The target was a transcriptional regulator from Natrialbaceae, possibly a single domain of it.

Target sequence: MSRERIEREVLKALAAQAPLHVMDLSNIITEHPVSVDLACARLHKQNQTFPVGRGVYDVTDRGWRRLEALDDGQQESSRLEG

Starting binder sequence: SDELFEELEKGLKEILKRNGNSDSPPYYKMFRSMLEEARKNPEVTDERLIDFFQIFVEYIKSQ

Structure prediction before any mutation:
């Protein structure tokens, strides 16, 4: 749960405000900086983010598609229940 | 490793002193927390920790 949750939150933050530094991401998503750094590394290995500088990330096309798939699920879940 | 943790802690203290950050936001406390997290998490290798230290140091300098 925590690994996937952190990755999801990282992608969401980057989609809104990229490029972002790992320390800024940590503050935005309220997660430990080491956990955020690991999440960024995992996303980069999965080709879902890419570094634009030391500790600074943006989202790849693949990362956008993952975010859209997650966002559709979340929106549908929260929007359908009134 | 313990040896790496000690080296990084010493390096951080020197950098904070040089940048005049001794009374700044609790960077030392943040770093100690990062070391504790690294010790608990096998995903954090020494190489990863060194890389993160560089990221953290650059962040401090940009503040």
């Amino acid at each position: 749960m925590s690994r996937e949750r952190i990755e999801r939150e990282v992608l969401k933050a980057l989609a809104a405000q990229a490029p972002l530094h790992v320390m800024d991401l940590s503050n935005i998503i309220t997660e430990h900086p080491v956990s955020v750094d690991l999440a960024c590394a995992r996303l980069h290995k999965q080709n879902q983010t890419f570094p634009v500088g030391r500790g600074v990330y943006d989202v790849t096309d693949r990362g956008w598609r993952r975010l859209e798939a997650l966002d559709d699920g979340q929106q549908e879940s929260s929007r359908l229940e009134g | 490793s313990d040896e790496l943790f000690e080296e990084l802690e010493k390096g951080l203290k020197e950098i904070l002193k040089r940048n005049g950050n001794s009374d700044s936001p609790p960077y030392y406390k943040m770093f100690r927390s990062m070391l504790e997290e690294a010790r608990k998490n096998p995903e954090v290798t020494d190489e990863r920790l060194i890389d993160f230290f560089q990221i953290f140091v650059e962040y401090i300098k940009s503040q």

All structures and binding effects described here were predicted by computation, and none was measured.

The first variant changed binder Phe52 to Lys and Ile55 to Thr, both in helix 3. Phe52 had rested on target Pro33, Val34 and Asp37, and Ile55 on target Arg54 and Gly55. Predicted binding was greatly reduced from the start, and the binder could not be placed reliably. Burying a charge against a partly nonpolar patch may have been costly, although the threonine could also have contributed.

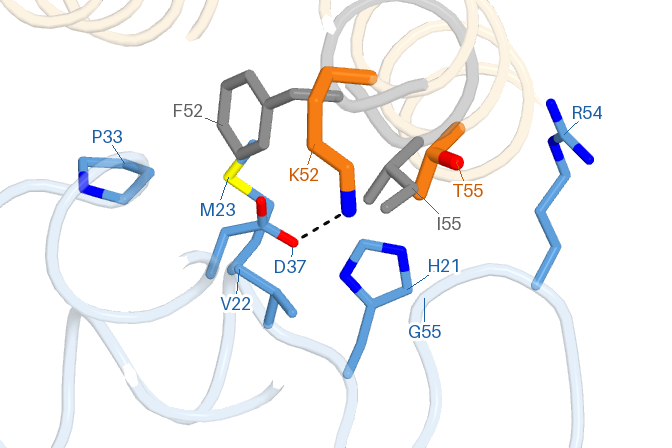
Phe52 to Lys and Ile55 to Thr, with old side chains gray, new ones orange and target residues, including Pro33, Asp37, Arg54 and Gly55, blue. These views use one predicted model apiece and draw its polar contacts as dashes; the description keeps to bonds found in a majority of the models.

Again from the starting design, Ser33 to Ala in helix 2 was paired with Phe52 to Leu. The serine had hydrogen-bonded to target His32. Predicted binding was essentially unchanged, and neither replacement was kept. Ala33 made no lasting contact, while Leu52 still touched target Val34 and Asp37, suggesting that both the hydroxyl and the aromatic ring were dispensable.

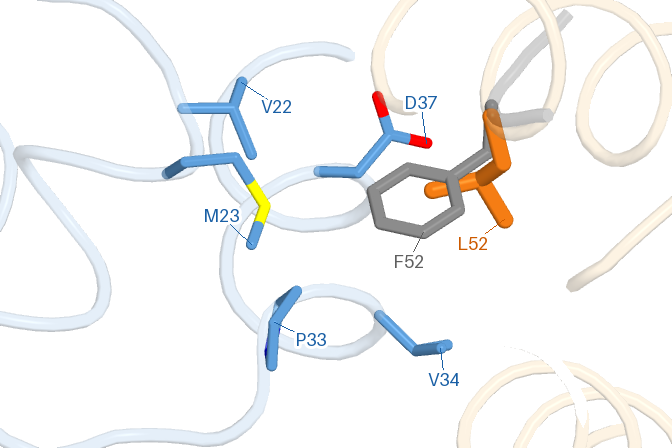
Phe52 to Leu beside target Pro33, Val34 and Asp37.

Next came Glu37 to Val in helix 2 and Tyr59 to Trp in helix 3. Glu37 had lain against target His32 and Val34, and Tyr59 against target His21 and Met23. The result was a large predicted gain, and both were carried forward. Each kept its partners, while binder Met34 reached target Met23 and binder Arg48 reached target Leu38. Valine probably suited its nonpolar neighbor better than a carboxylate did, and the larger indole may have covered more surface, but their contributions were not separated.

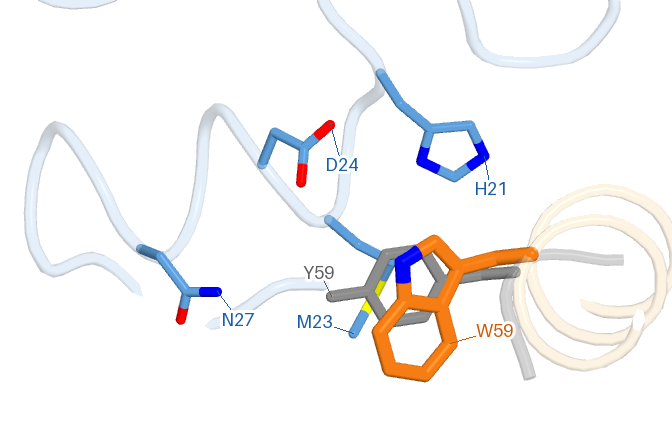
Tyr59 to Trp near target His21, Met23 and Asp24.

Gln54 to Leu and Ile55 to Ser altered neighbors in helix 3. Both had touched target Arg54, the glutamine also forming a hydrogen bond. The pair was predicted to improve binding and was retained. Leu54 stayed against Arg54, while Ser55 made a backbone hydrogen bond to target His21 and bonded to the backbone of target Gly55. A small polar residue may have fitted these loops more closely. Binder Trp59 gained a hydrogen bond to target Asp24, although binder Glu58 lost its salt bridge to Arg54. Contact with target Val34 passed from binder Met34 and Val37 to Ala38.

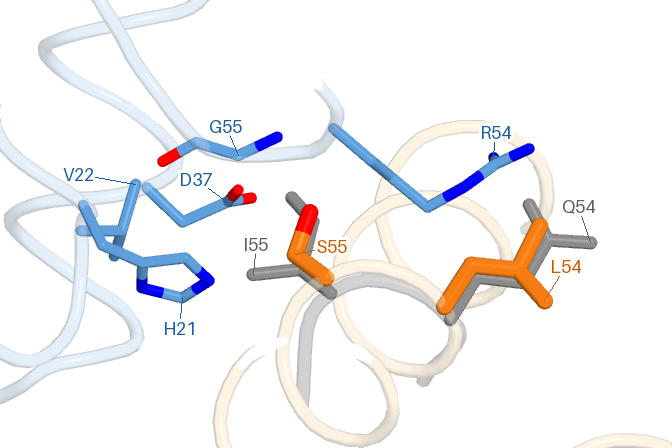
Ile55 to Ser and Gln54 to Leu with target His21, Arg54 and Gly55.

Ala38 to Leu enlarged that helix 2 contact with target Val34, and Trp59 to Met removed the ring lying on target His21 and Met23. The variant scored far below the best design so far and had no dependable bound arrangement. Crowding at position 38 or loss of the indole and its hydrogen bond could have been responsible.

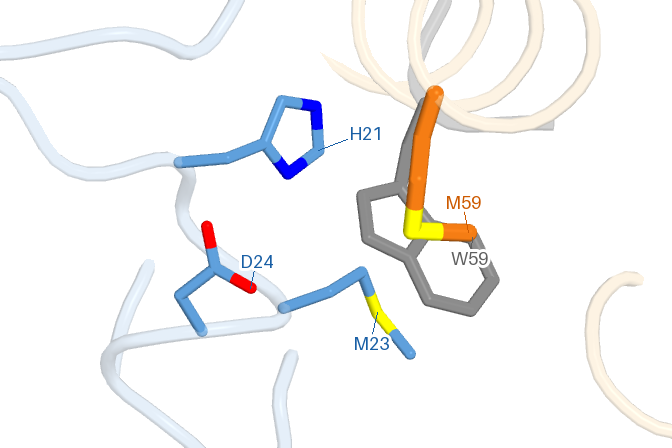
Trp59 to Met beside target His21, Met23 and Asp24.

Ser24 to Gly in a binder loop and Glu47 to Ala in helix 3 involved residues with no persistent target contact. Predicted binding stayed about the same, and the pair was set aside. The new residues also made no steady contact, which probably explained the tolerance.

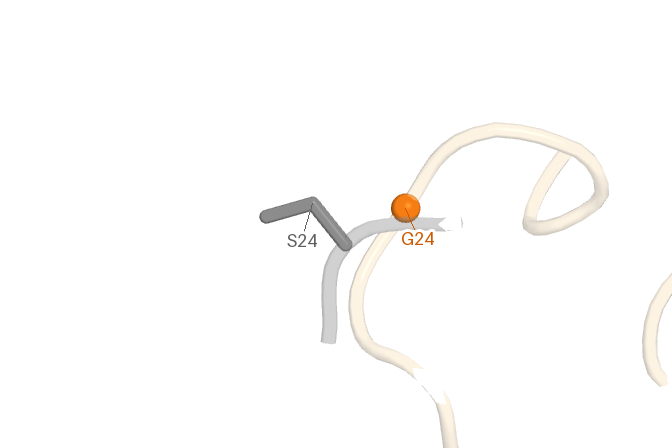
Ser24 to Gly, with no target residue near enough to be drawn.

Met34 to Leu in helix 2 accompanied Asn41 to Tyr in the following loop. Met34 had spanned target Met23, His32 and Pro33, while Asn41 only grazed target Leu38. A large predicted loss followed. Tyr41 met target Val34 and Leu38, but Leu34 touched only target Pro33 and Val34. Branched leucine may have lacked methionine's reach, and the added tyrosine contacts were not necessarily favorable.

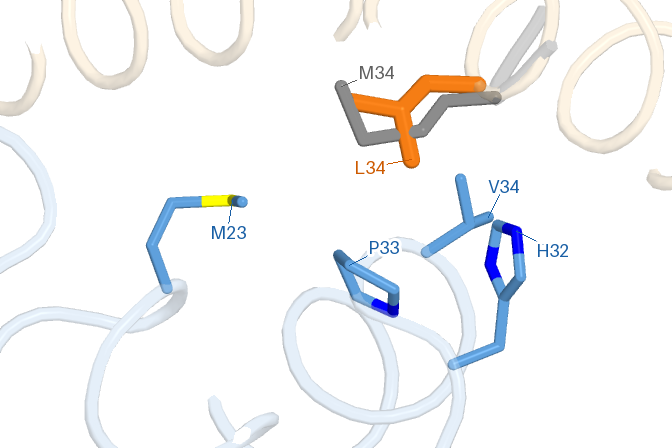
Met34 to Leu among target Met23, His32, Pro33 and Val34.

Another variant combined Glu43 to Gln with Phe56 to Arg. From the loop, Glu43 had formed salt bridges with target Arg3 and Arg42, while Phe56 in helix 3 covered target Met23. The pair was predicted to destabilize the complex severely, and no reliable placement emerged. Neutralizing the acid and putting a charge against methionine were both plausible causes.

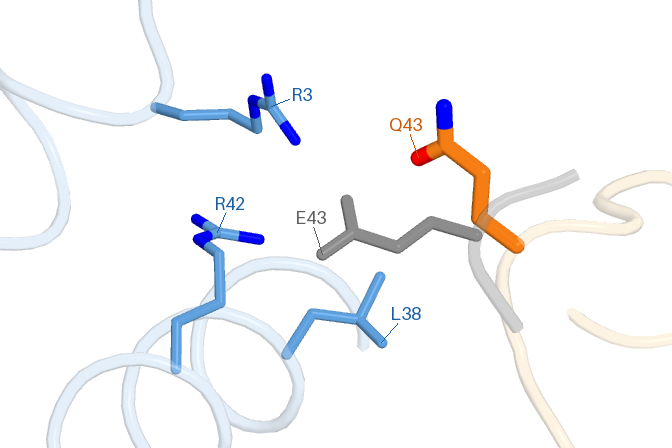
Glu43 to Gln near target Arg3, Leu38 and Arg42.

Phe52 to Leu was then tried with Ser55 to Thr. Phe52 had contacted target Pro33, Val34 and Asp37, and Ser55 had bonded to target His21 and Gly55. Predicted binding was reduced. Leu52 kept only Asp37, and Thr55 pressed against Gly55 without hydrogen-bonding to it. Since leucine had been tolerated earlier, threonine's extra methyl group was the likelier cause.

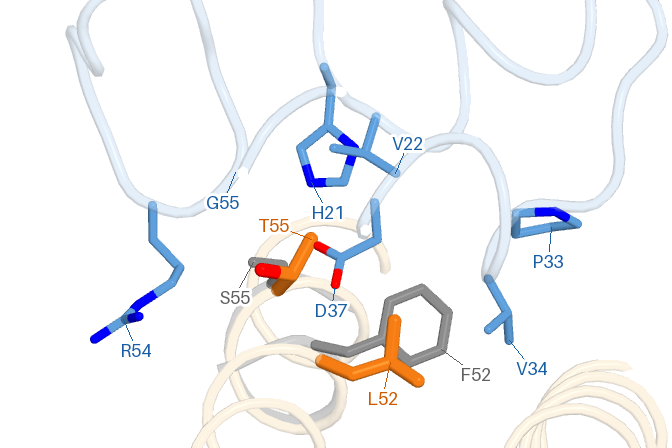
Ser55 to Thr and Phe52 to Leu with target His21, Val34, Asp37 and Gly55.

Glu58 to Asp and Trp59 to Glu changed the far end of helix 3, where Glu58 had leaned on target Arg54 and Trp59 had engaged target His21, Met23 and Asp24. This was predicted to impair binding greatly, leaving the binder's position uncertain. Glutamate at 59 probably sacrificed the ring's packing while bringing a like charge near Asp24.

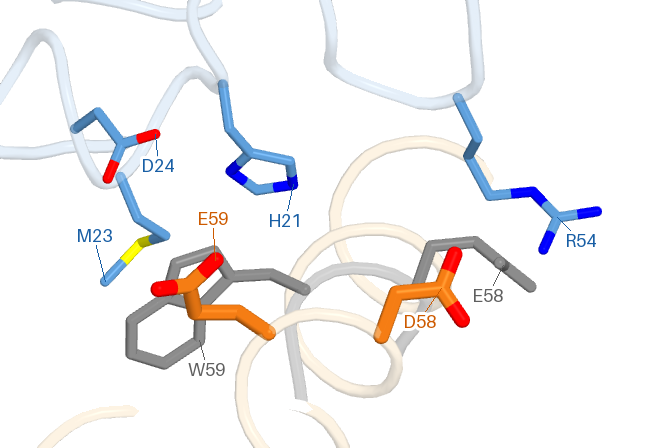
Trp59 to Glu and Glu58 to Asp near target His21, Met23, Asp24 and Arg54.

Asp51 to Phe and Phe52 to Ile followed in the same helix. Asp51 had lacked a steady partner, whereas Phe52 lay across target Pro33, Val34 and Asp37. The variant scored above the best design so far and took its place. Phe51 reached target Gly55, and Ile52 kept Asp37. Binder Ser33 bonded to target His32, and binder Met34 and Val37 regained target Val34 as binder Ala38 left it. The new ring may have added useful packing, or the smaller residue at 52 may have let helix 2 settle.

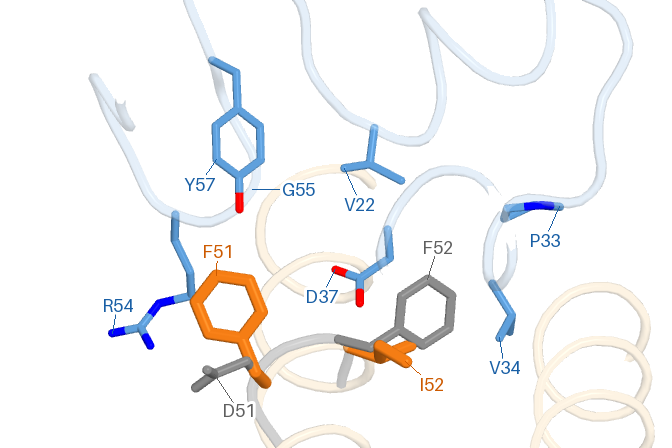
Phe52 to Ile and Asp51 to Phe beside target Val34, Asp37, Arg54 and Gly55.

Val44 to Met was combined with Ser55 to Ile. The loop valine had touched target Leu38, and the serine had made a backbone hydrogen bond to target His21. The predicted loss was large. Both contacts survived, and Ile55 added packing against target His21, Val22, Arg54 and Gly55, while binder Arg48 shifted from target Leu38 to Ala41. Bulk at 55 may have disturbed the fit despite the extra contacts, though Met44 could not be excluded as a cause.

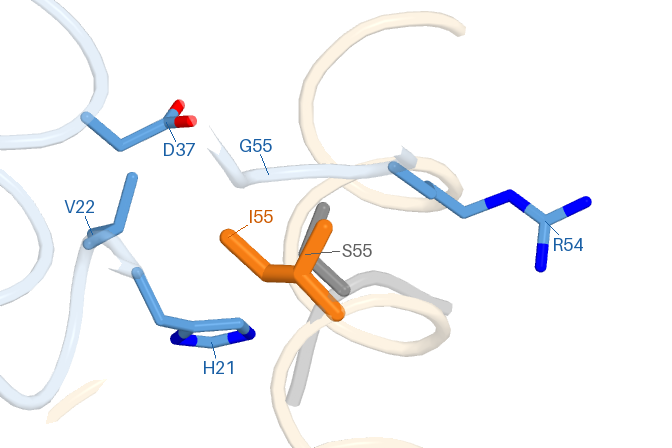
Ser55 to Ile among target His21, Val22, Arg54 and Gly55.

Ile52 to Leu and Ser55 to Thr replaced the residues contacting target Asp37 and His21, respectively. Together they were predicted to impair binding. Those contacts persisted, while binder Phe51 gained target Arg54 and binder Arg48 lost target Leu38. The contacts offered little explanation, but the result was consistent with a preference for serine at 55.

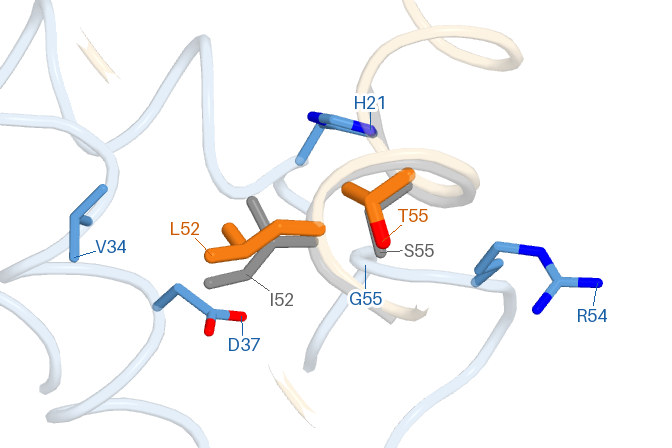
Ser55 to Thr and Ile52 to Leu near target His21, Asp37 and Gly55.

Glu43 to Asp shortened the acid bridging target Arg3 and Arg42, and Phe51 to Leu removed the ring on target Gly55. Predicted binding was about level, and the variant was not adopted. Asp43 kept target Arg3 and Leu38 but lost Arg42, and Leu51 had no stable contact. The Arg42 bridge and the Phe51 packing therefore seemed nonessential.

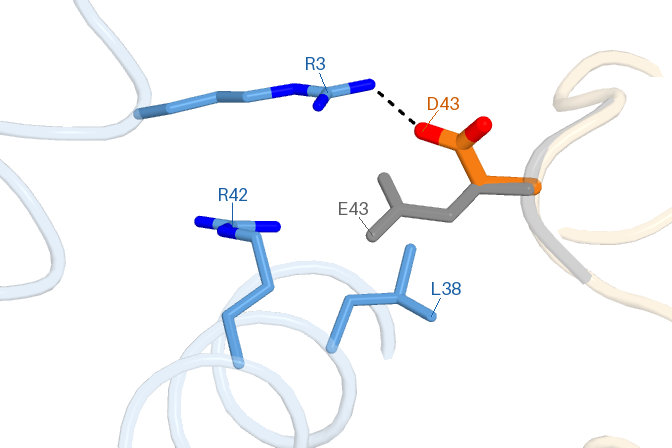
Glu43 to Asp with target Arg3, Leu38 and Arg42.

Ser33 to Val and Glu43 to His replaced the hydrogen-bond partner of target His32 and the salt-bridge partner of target Arg3 and Arg42. Predicted binding fell sharply. Val33 made no lasting contact, and His43 merely brushed target Leu38. Because alanine had been tolerated at 33, losing the charge at 43 was the likelier cause, although valine may also have fitted poorly.

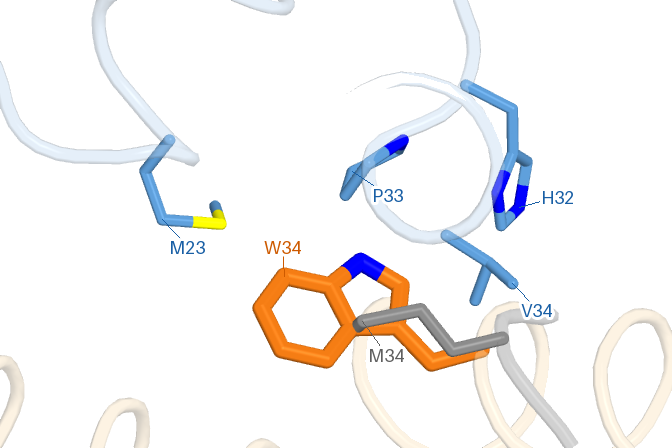
Met34 to Trp among target Met23, His32, Pro33 and Val34.



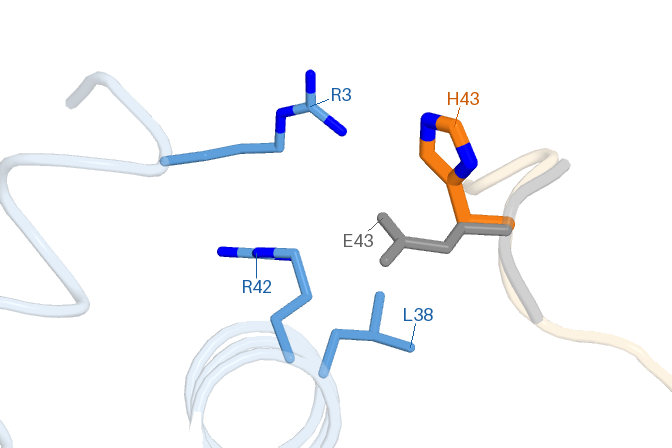
Glu43 to His near target Arg3, Leu38 and Arg42.

In the variant made just before that one, Met34 to Trp and Trp59 to His replaced the methionine spanning target Met23, His32, Pro33 and Val34 and the indole on target His21, Met23 and Asp24. It scored far below the best design so far and could not be positioned reliably. Tryptophan may have been too bulky at 34, or histidine too small at 59.

Met34 to Leu returned alongside Arg48 to Asn. Met34 had reached from target Met23 to Val34, and Arg48 in helix 3 had formed a salt bridge with target Asp37. The pair was predicted to destabilize the complex strongly. Leu34 kept only target Pro33, and Asn48 only target Leu38, while binder Ser33 and Trp59 lost their hydrogen bonds to the target. Reduced packing and the missing charge pair could each have mattered.

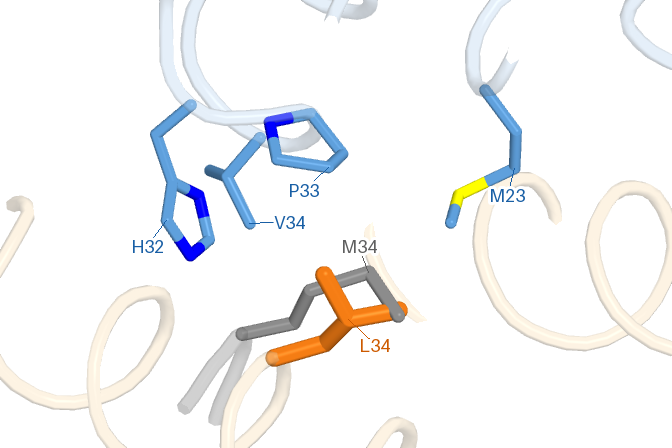
Met34 to Leu beside target Met23, His32, Pro33 and Val34.

Met34 to Glu put an acid on that same patch, and Ile52 to Val trimmed the residue against target Asp37. Predicted binding was much reduced. Glu34 hydrogen-bonded to target His32 and the backbone of target Val34 but lost target Met23, while Val52 touched target Val34 and Asp37. The new bonds may not have repaid the cost of removing water from a carboxylate, though the valine's share was unknown.

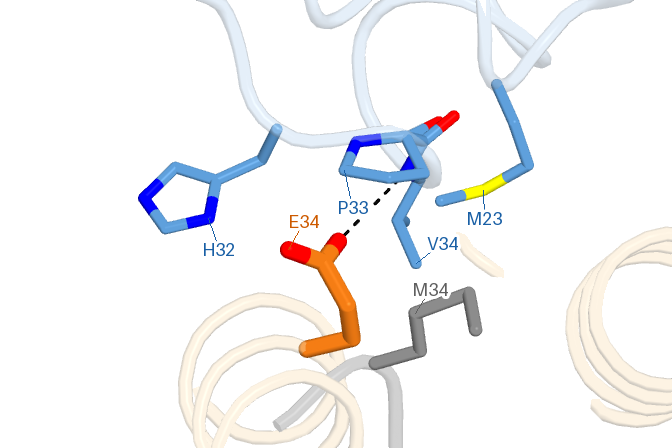
Met34 to Glu with target Met23, His32, Pro33 and Val34.

Leu12 to Met in helix 1 was paired with Glu58 to Asp. Leu12 had made no steady target contact, and Glu58 had rested on target Arg54. The pair was predicted to stabilize the complex and was kept. Asp58 formed a salt bridge with Arg54, which binder Phe51 now also touched. The shorter acid may have positioned its charge better, although Met12, still without a target partner, could have acted through the fold. This also pointed to Trp59 to Glu as the cause of the earlier predicted loss involving Asp58.

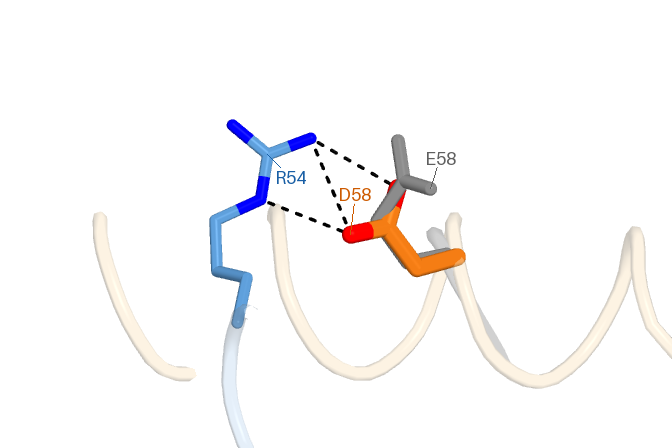
Glu58 to Asp beside target Arg54.

That variant was the best overall, scoring far above the start with a confidently predicted interface. It carried Leu12 to Met, Glu37 to Val, Asp51 to Phe, Phe52 to Ile, Gln54 to Leu, Ile55 to Ser, Glu58 to Asp and Tyr59 to Trp.

Final binder sequence: SDELFEELEKGMKEILKRNGNSDSPPYYKMFRSMLEVARKNPEVTDERLIFIFLSFVDWIKSQ

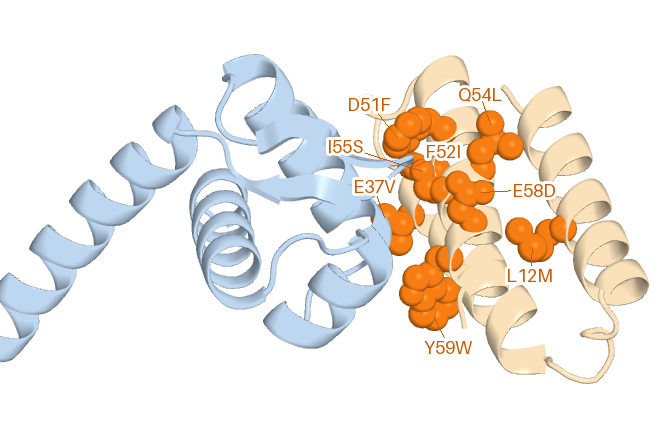
The whole final complex, with the target pale blue, the binder pale orange and side chains that differ from the start as orange spheres.

The predictions favored nonpolar packing bordered by charge pairs. On the binder, flexible Met34 and compact Val37 covered the target stretch from His32 to Val34, and a hydrophobic residue such as Ile52 lay against target Asp37. Binder Phe56 and Trp59 covered target Met23, with the indole also engaging target His21 and Asp24. A small serine was preferred at binder position 55. The favored charges were an acid at 43 facing target Arg3, arginine at 48 facing target Asp37, and aspartate at 58 facing target Arg54, on which binder Phe51 and Leu54 also rested.

The predictions disfavored variants with leucine, tryptophan or glutamate at 34, a charge at 52 or 56, threonine or isoleucine in place of Ser55, a smaller residue at 59, or a neutral one at 43 or 48. Because replacements always came in pairs, each of these single-position preferences remained an inference.